# Substitutions in a minibinder against a GmrSD C-terminal domain-containing protein

Target, a GmrSD restriction endonucleases C-terminal domain-containing protein: MTTMRAGNTDTSSTGRNSVTPGGTRSPSTTKMYLPIILALFTITSAAPLTFPSKRALPTPVSVATAKTYLSELTVAVDSNSPAYSRDLFPTWDTISGACNTRETVLVRDGTNVVTDSACAATSGTWVSPYDGATWTAASDLDIDHIVPLKEAWVSGARDWTTAQREALANDLTRPQLLAVTDNVNQSKGDKDPAKWMPPLASYNCTYIRAWITVKHYYGLTIDSDEKTALSTYLSSC

Starting minibinder, 77 residues: MALEKMARGEPVTSADLAELKERLMVHGSIRDPEGKAIVAALEQALPFFEAQGDPESRALAEQTREILERVERRDQY

Computed backbone of the complex, before any changes:
């Protein structure tokens, strides 16, 4: 026998219950996690570590290269003749399947982003590099052109074809497009680094290197106050 | 869908305006055909709401203005 066991336990009503056997005390509450491993990371295995591509603003040129690029940029006075209009820069292009440029940047810049069949980001987490704010709704983010479209216009894009302006406005290869807090982007407006820098100063070096990378790639000019500001901020990288 | 409802001339509610705002703000483009159609419908509705004079219509007008102002700034720069 033998035994039973019985015992339960200290109670005189064993029966029962308790017992069960198991049944009532199902382990459903023991969800321990054992994610083992999930935690990560690490990996064992495997291969030499193969990681997914980092999703983020394309890396601007190095500080050393940015200093060289800055010296190669033409200094010129801005011109808004003919007058700028936002519609001169077509957005947003279809990039892949249902996803346009804005939607592509939102997926790139967010964490755990879920999209619907139209590629709209319906959930996710975004940390804006301009102010460090965290958002969970895509509607709180703007897609900023690091070199603003009006800045491009007054710096040379006024002489381009529409297709060339469209290329700058939808550029996913240069460090031009970034998901940021909408009100911070409104404060930036069309300003260059002589008049505005990100509130989060730790982003200054990346922001300035991106500005120089984009202007150099597109052959855009800088004005003299802009050059002074770019040089000053770059020296602090 | 709220845009189809407006095209048929049906009464517009605050929830309809919130639906239109969400569609504009999730995709963030007033520059594609759907976004342009929504903006055009809101711009046409605003003076209608303003003309009605009752408190509910004033609230709809205010909500419409707020949507149009926020959308105008979306991805502007």
């Amino acid at each position: 026998m033998t035994t039973m066991r019985a015992g339960n336990t200290d109670t005189s009503s064993t029966g029962r219950n308790s017992v069960t056997p198991g049944g009532t005390r199902s382990p459903s509450t023991t969800k321990m996690y054992l994610p083992i491993i999930l935690a990560l990371f690490t990996i064992t295995s495997a291969a030499p570590l193969t990681f997914p591509s980092k999703r983020a603003l394309p890396t601007p040129v190095s500080v050393a290269t940015a200093k060289t690029y800055l010296s190669e940029l033409t200094v010129a006075v801005d011109s808004n003749s003919p007058a700028y209009s936002r519609d001169l820069f077509p957005t947003w292009d279809t990039i892949s399947g249902a996803c346009n440029t804005r939607e592509t940047v939102l997926v790139r810049d967010g964490t755990n982003v879920v999209t619907d069949s139209a590629c709209a980001a319906t959930s996710g987490t975004w940390v804006s590099p301009y102010d460090g704010a965290t958002w969970t709704a895509a509607s709180d983010l703007d897609i900023d052109h690091i070199v603003p479209l009006k800045e491009a216009w007054v710096s040379g894009a006024r002489d381009w074809t529409t297709a060339q302006r469209e290329a700058l406005a939808n550029d996913l290869t240069r460090p031009q497009l970034l998901a940021v807090t909408d009100n911070v982007n409104q404060s930036k407006g069309d300003k260059d680094p002589a008049k505005w820098m990100p509130p989060l100063a730790s982003y200054n070096c990346t922001y300035i290197r991106a500005w120089i990378t984009v202007k150099h790639y597109y052959g855009l000019t800088i004005d003299s106050d802009e050059k002074t500001a770019l040089s000053t901020y770059l020296s602090s990288c | 869908m709220a845009l189809e409802k407006m095209a048929r001339g049906e009464p517009v509610t605050s929830a309809d305006l919130a639906e239109l705002k969400e569609r504009l703000m999730v995709h963030g483009s007033i520059r594609d055909p759907e976004g342009k159609a929504i903006v055009a419908a809101l711009e046409q509705a605003l003076p209608f709401f303003e003309a009605q004079g009752d408190p509910e219509s004033r609230a709809l007008a205010e909500q419409t203005r707020e949507i149009l102002e926020r959308v105008e700034r979306r991805d502007q720069y």

The site combines basic target residues (R86, R102), acidic ones (D140, D142, D182) and the aromatic W92. The starting binder meets it with helix 2, the following loop, helix 4 and the C-terminal tail. All structures and binding effects described here are computed rather than measured. Each design is built on and compared with the template, the best design up to that point.

## The binder's C-terminal tail

In the presence of D75Y and Y77V, predicted binding appears greatly diminished. In the template, binder D75 forms a salt bridge with target R102 and hydrogen bonds with W92 and the I143 backbone, while binder Y77 rests against target Q186, G189 and D190. The variant cannot be placed reliably. Losing either the carboxylate or the ring could be responsible, and neither substitution is kept.

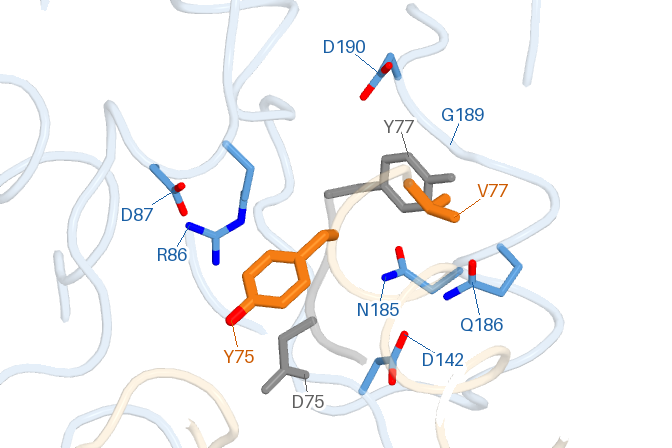
D75Y and Y77V overlaid on the template pose near target R86, D142, Q186 and G189, with old side chains gray, new ones orange and target residues blue. Dashes in these pictures mark polar contacts in a single prediction; the discussion ignores those that don't recur across predictions.

The Y77Q substitution sharply reduces predicted affinity. Besides its side-chain packing, binder Y77 shares a main-chain hydrogen bond with target L149. Glutamine could in principle keep that bond, yet no dependable pose emerges, suggesting that a flexible polar side chain is a poor replacement for the broad ring.

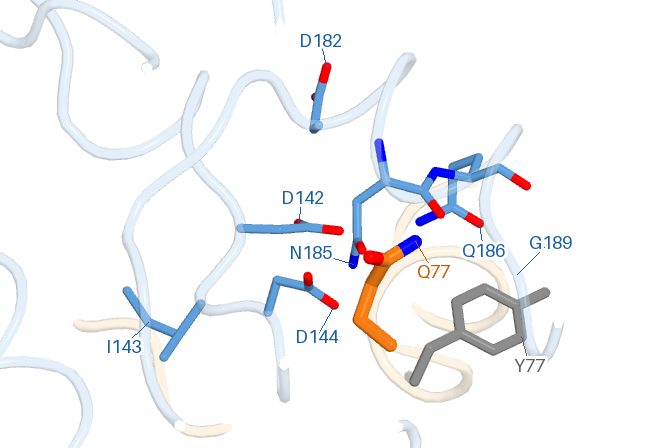
Y77Q overlaid on the template pose near target N185, Q186 and G189.

## Binder helix 2 and the following loop

R23Y strengthens modelled binding to the target. Neither arginine nor tyrosine makes a persistent target contact from this helix 2 position, so although the pose shifts, the contacts do not explain the gain. This design becomes the template.

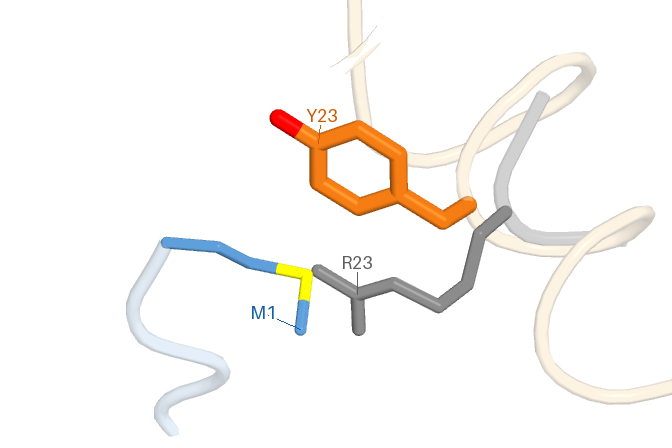
R23Y, shown with target M1.

With S29N applied, binding is predicted to be enhanced. The binder's loop serine grazes target W92 and N100, and asparagine also brushes T91 in an adjusted pose. The longer amide may fit this edge better, though such light contacts are weak evidence. N29 is carried forward.

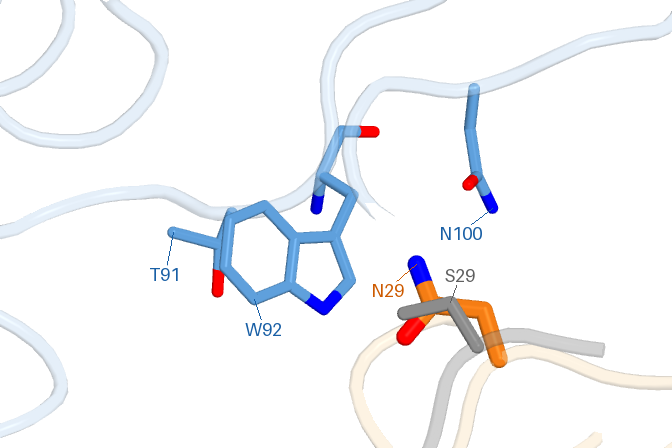
S29N beside target T91, W92 and N100.

R31V is flagged for a large predicted loss of affinity. Binder R31, in the same loop, lies against target R86 despite their shared positive charge, whereas valine contacts T91 instead. The binder moves, its R70 loses a salt bridge to target D140, and its R74 loses bonds to D142 and the S139 backbone. A short, branched side chain seems unable to support the contact with R86, and R31 stays.

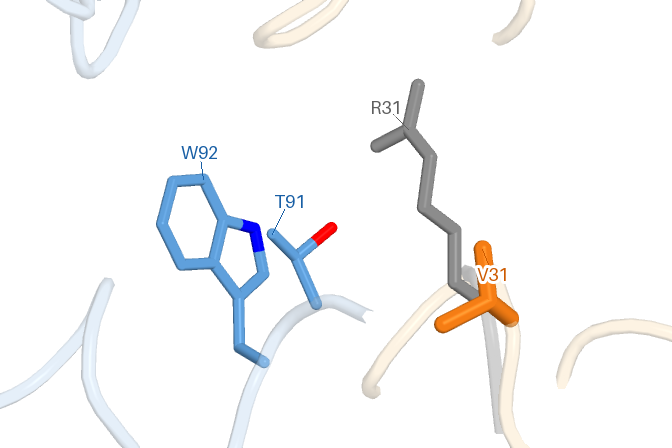
R31V near target T91 and W92, with the old binder overlaid on the new pose.

## Around target R102 and A120

With S14E and R74H in place, computed binding is stronger than for the template. Binder position 14, in helix 2, has no lasting target contact before or after. In the tail, R74 forms a salt bridge with target D142 but also brings positive charge close to R102, whereas H74 hydrogen bonds to both. As the pose shifts, binder Q76 gains packing against target R86, while hydrogen bonds from binder H27 to target D116 and from the binder R73 backbone to target Q186 disappear. A largely neutral histidine plausibly suits this mixed-charge spot, although its effect is not isolated. Both substitutions enter the template.

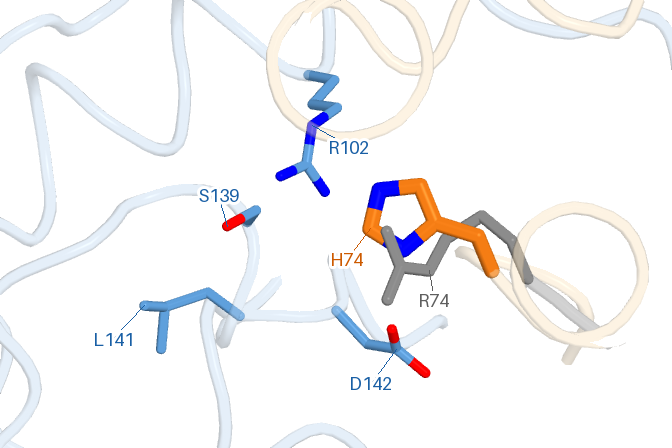
R74H among target R102, S139, L141 and D142, with the old binder overlaid on the new pose.

In the presence of H27W and H74D, modelled binding appears severely diminished. Binder H27, in helix 2, hydrogen bonds to target E103 and, through its backbone, to N100, while lying against A118 and A120. The variant has no reliable pose. Tryptophan may be too bulky here, and aspartate at 74 may repel target D142, but the two effects cannot be separated. Both histidines remain.

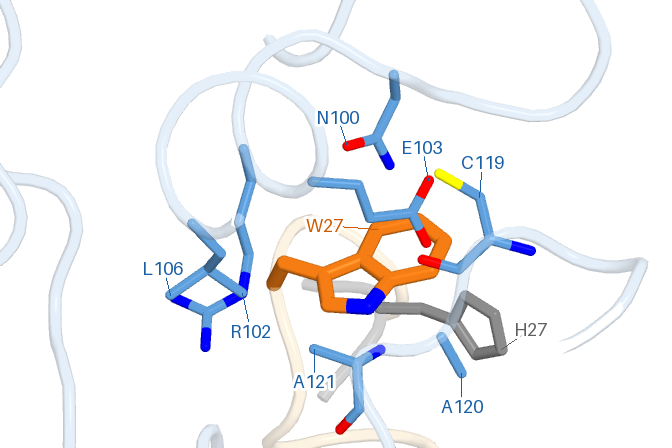
H27W overlaid on the template pose near target N100, R102, E103 and A120.

The V26F substitution greatly reduces expected affinity. Binder V26, also in helix 2, sits against target A120 and makes a backbone hydrogen bond to R102. Phenylalanine loses both interactions and meets A138 and S139 instead, while binder Q76 no longer packs against target R86. The larger ring probably displaces the helix from a close fit.

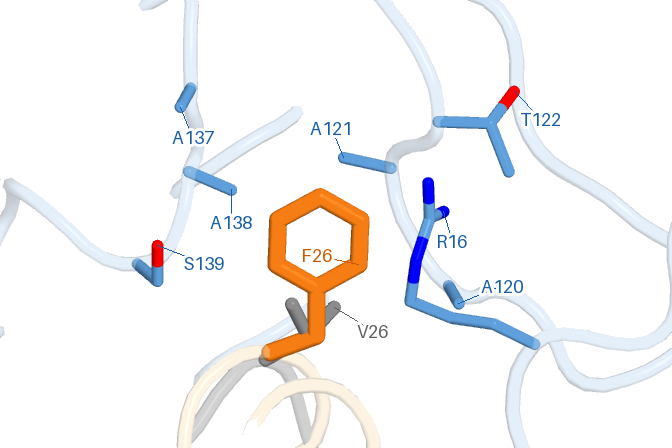
V26F with target A120, A138 and S139.

## Binder helix 4 and the tail

With R70L applied, binding is predicted to be reduced. From helix 4, binder R70 forms a salt bridge with target D182 and a hydrogen bond to the S139 backbone. Leucine can form neither and finds no stable contact, and binder M25 also loses its packing against S139. These losses likely account for the decline.

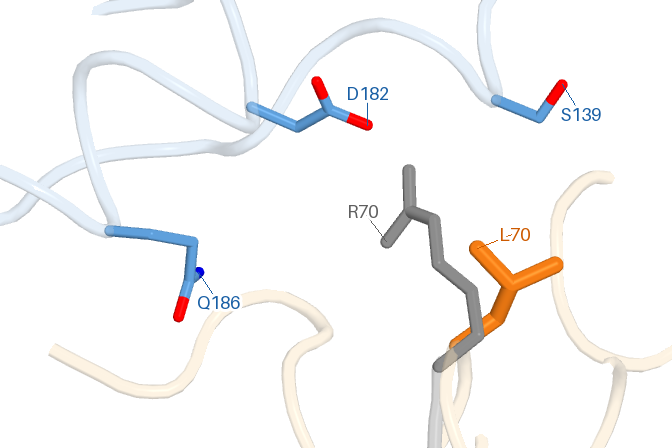
R70L near target S139, D182 and Q186.

Q76K leaves predicted binding essentially unchanged. Either tail residue hydrogen bonds through its backbone to target R86. Lysine gives up the packing against R86, while binder Y77 gains contact with target N185 in the shifted pose. The main chain may matter more than the side chain here, and the template keeps Q76.

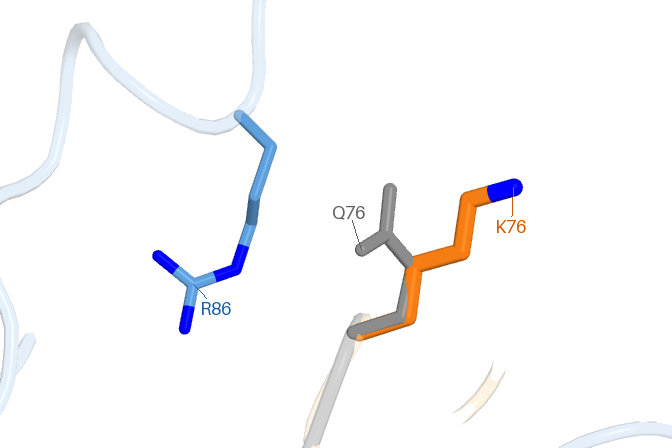
Q76K beside target R86.

D75A is flagged for a large computed loss of affinity. Alanine removes the binder carboxylate that links target R102, W92 and the I143 backbone, and the variant cannot be positioned with confidence. This single substitution suggests that the network outweighs any repulsion from nearby target D142, consistent with the design containing D75Y.

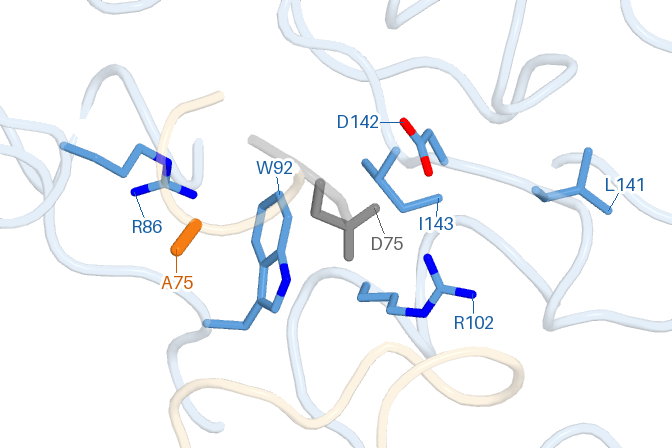
D75A overlaid on the template pose among target R86, W92, R102, D142 and I143.

With R70I in place, modelled binding is weaker than for the template. Like leucine, isoleucine forfeits the bonds to target D182 and S139 and makes no lasting contact of its own as the pose moves. Two hydrophobic shapes fare alike, which points to a need for arginine's reach and polar tip.

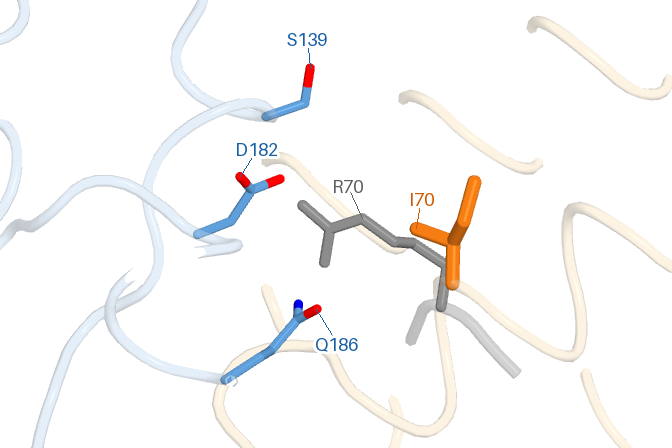
R70I near target S139, D182 and Q186.

## Around target R86 and Q186

In the presence of R31L and R73Y, predicted binding appears largely unaffected. Binder L31 preserves packing against target R86 without the like charge. In helix 4, Y73 still lies against target Q186 but lacks the hydrogen bond that R73 makes. Binder Q76 also loses its packing against R86, and binder E22 approaches the similarly charged target D116. Gains and losses may cancel, or both substitutions may be nearly neutral. Neither is adopted.

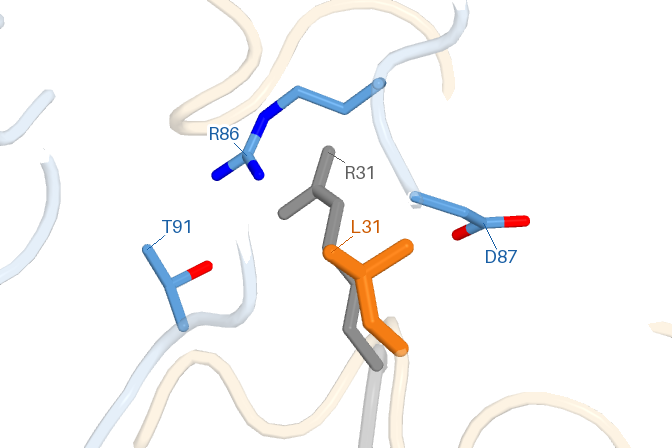
R31L with target R86, D87 and T91.

The D54S and Y77V substitutions together reduce computed affinity. Binder loop position 54 makes no consistent target contact in either form. V77 touches target N185 and G189 but loses tyrosine's packing against Q186 and D190, and its backbone bonds to H145 instead of L149. Elsewhere, binder K36 gains a salt bridge to target D87, binder H27 packs against target E103, and binder E22 nears target D116. The missing ring is a plausible cause of the decline, though not an isolated one.

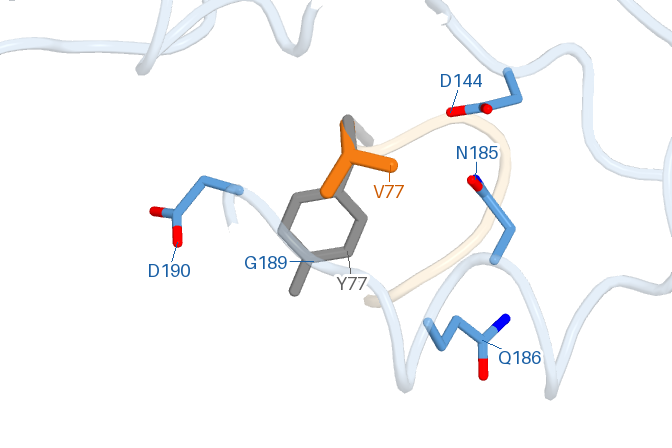
Y77V near target N185, Q186, G189 and D190.

With R8W and Y77I applied, binding is expected to be reduced. In binder helix 1, R8 has no regular target contact and W8 only skims target R25. Binder I77 keeps the main-chain bond to target L149, adds one to H145, and lies against P148, N185 and G189. Like valine, it misses Q186 and D190, again suggesting a preference for tyrosine, although R8W may contribute.

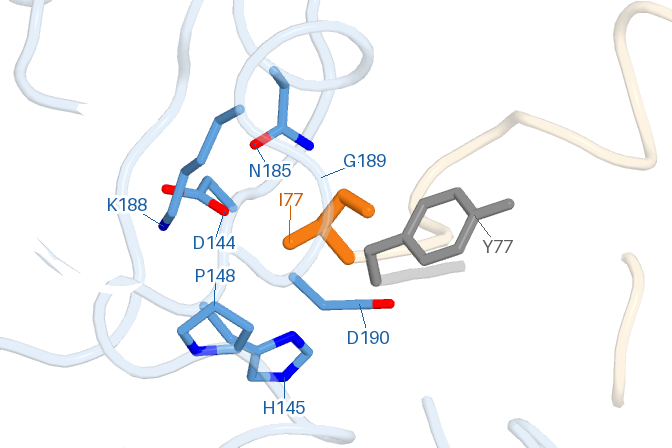
Y77I among target H145, P148, N185, G189 and D190.

G28A with R31K greatly weakens predicted binding. In the binder loop, G28 lightly touches target W92 and R102, whereas A28 holds no contact. K31 keeps a positive charge near target R86 without arginine's packing, and binder H27 gains a hydrogen bond to target D116 as the pose changes. The lost packing echoes R31V, but alanine may also distort a turn that needs glycine. Neither substitution is kept.

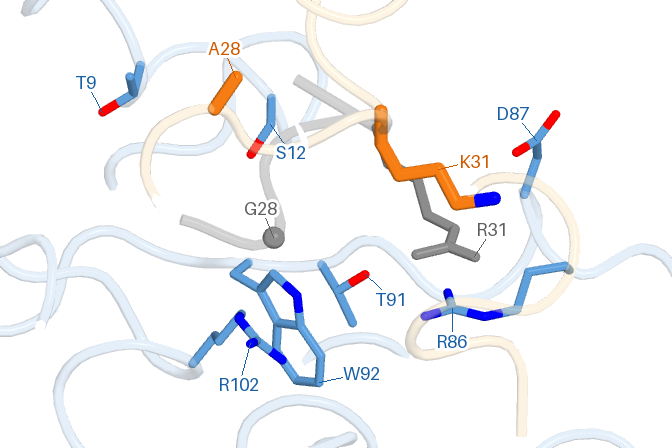
R31K and G28A with target R86, T91, W92 and R102.

## The assembled interface

The best design carries S14E, R23Y, S29N and R74H: MALEKMARGEPVTEADLAELKEYLMVHGNIRDPEGKAIVAALEQALPFFEAQGDPESRALAEQTREILERVERHDQY

Its predicted binding is far better than that of the starting design, and its interface is modelled with confidence. Binder M6, P11, A45, F48 and F49 also cover a target loop at K31, M32 and L34, although no substitution probes these contacts.

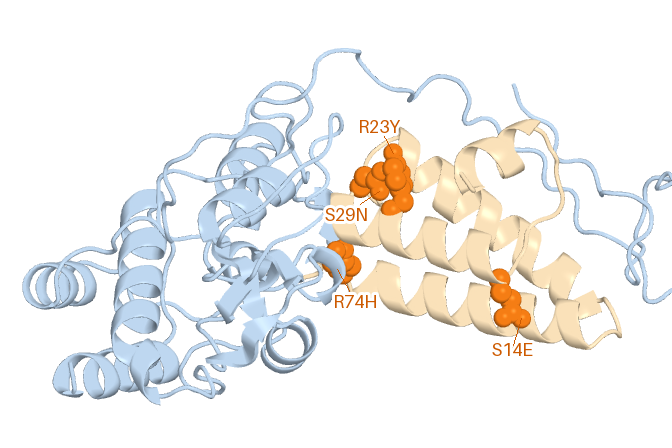
The final complex, with the target pale blue, the binder pale orange and side chains that differ from the start as orange spheres.

The predictions favor a binder anchored by its C-terminal end, with aspartate at 75 to engage target R102 and W92, tyrosine at 77 to cover Q186, G189 and D190, and arginine at 70 to reach D182. Histidine at 74, bridging target R102 and D142, is favored on the evidence of paired substitutions. Around helix 2, they favor a compact valine at 26, tyrosine at 23, asparagine at 29, and a side chain at 31 that packs against target R86, as arginine and leucine do. Binder position 76 tolerates lysine.

They disfavor removing the carboxylate at 75, replacing the ring at 77, and placing an aliphatic residue at 70, a large ring at 26 or valine at 31. Less certainly, they also disfavor added bulk at 27 or 28, lysine at 31 and an acid at 74.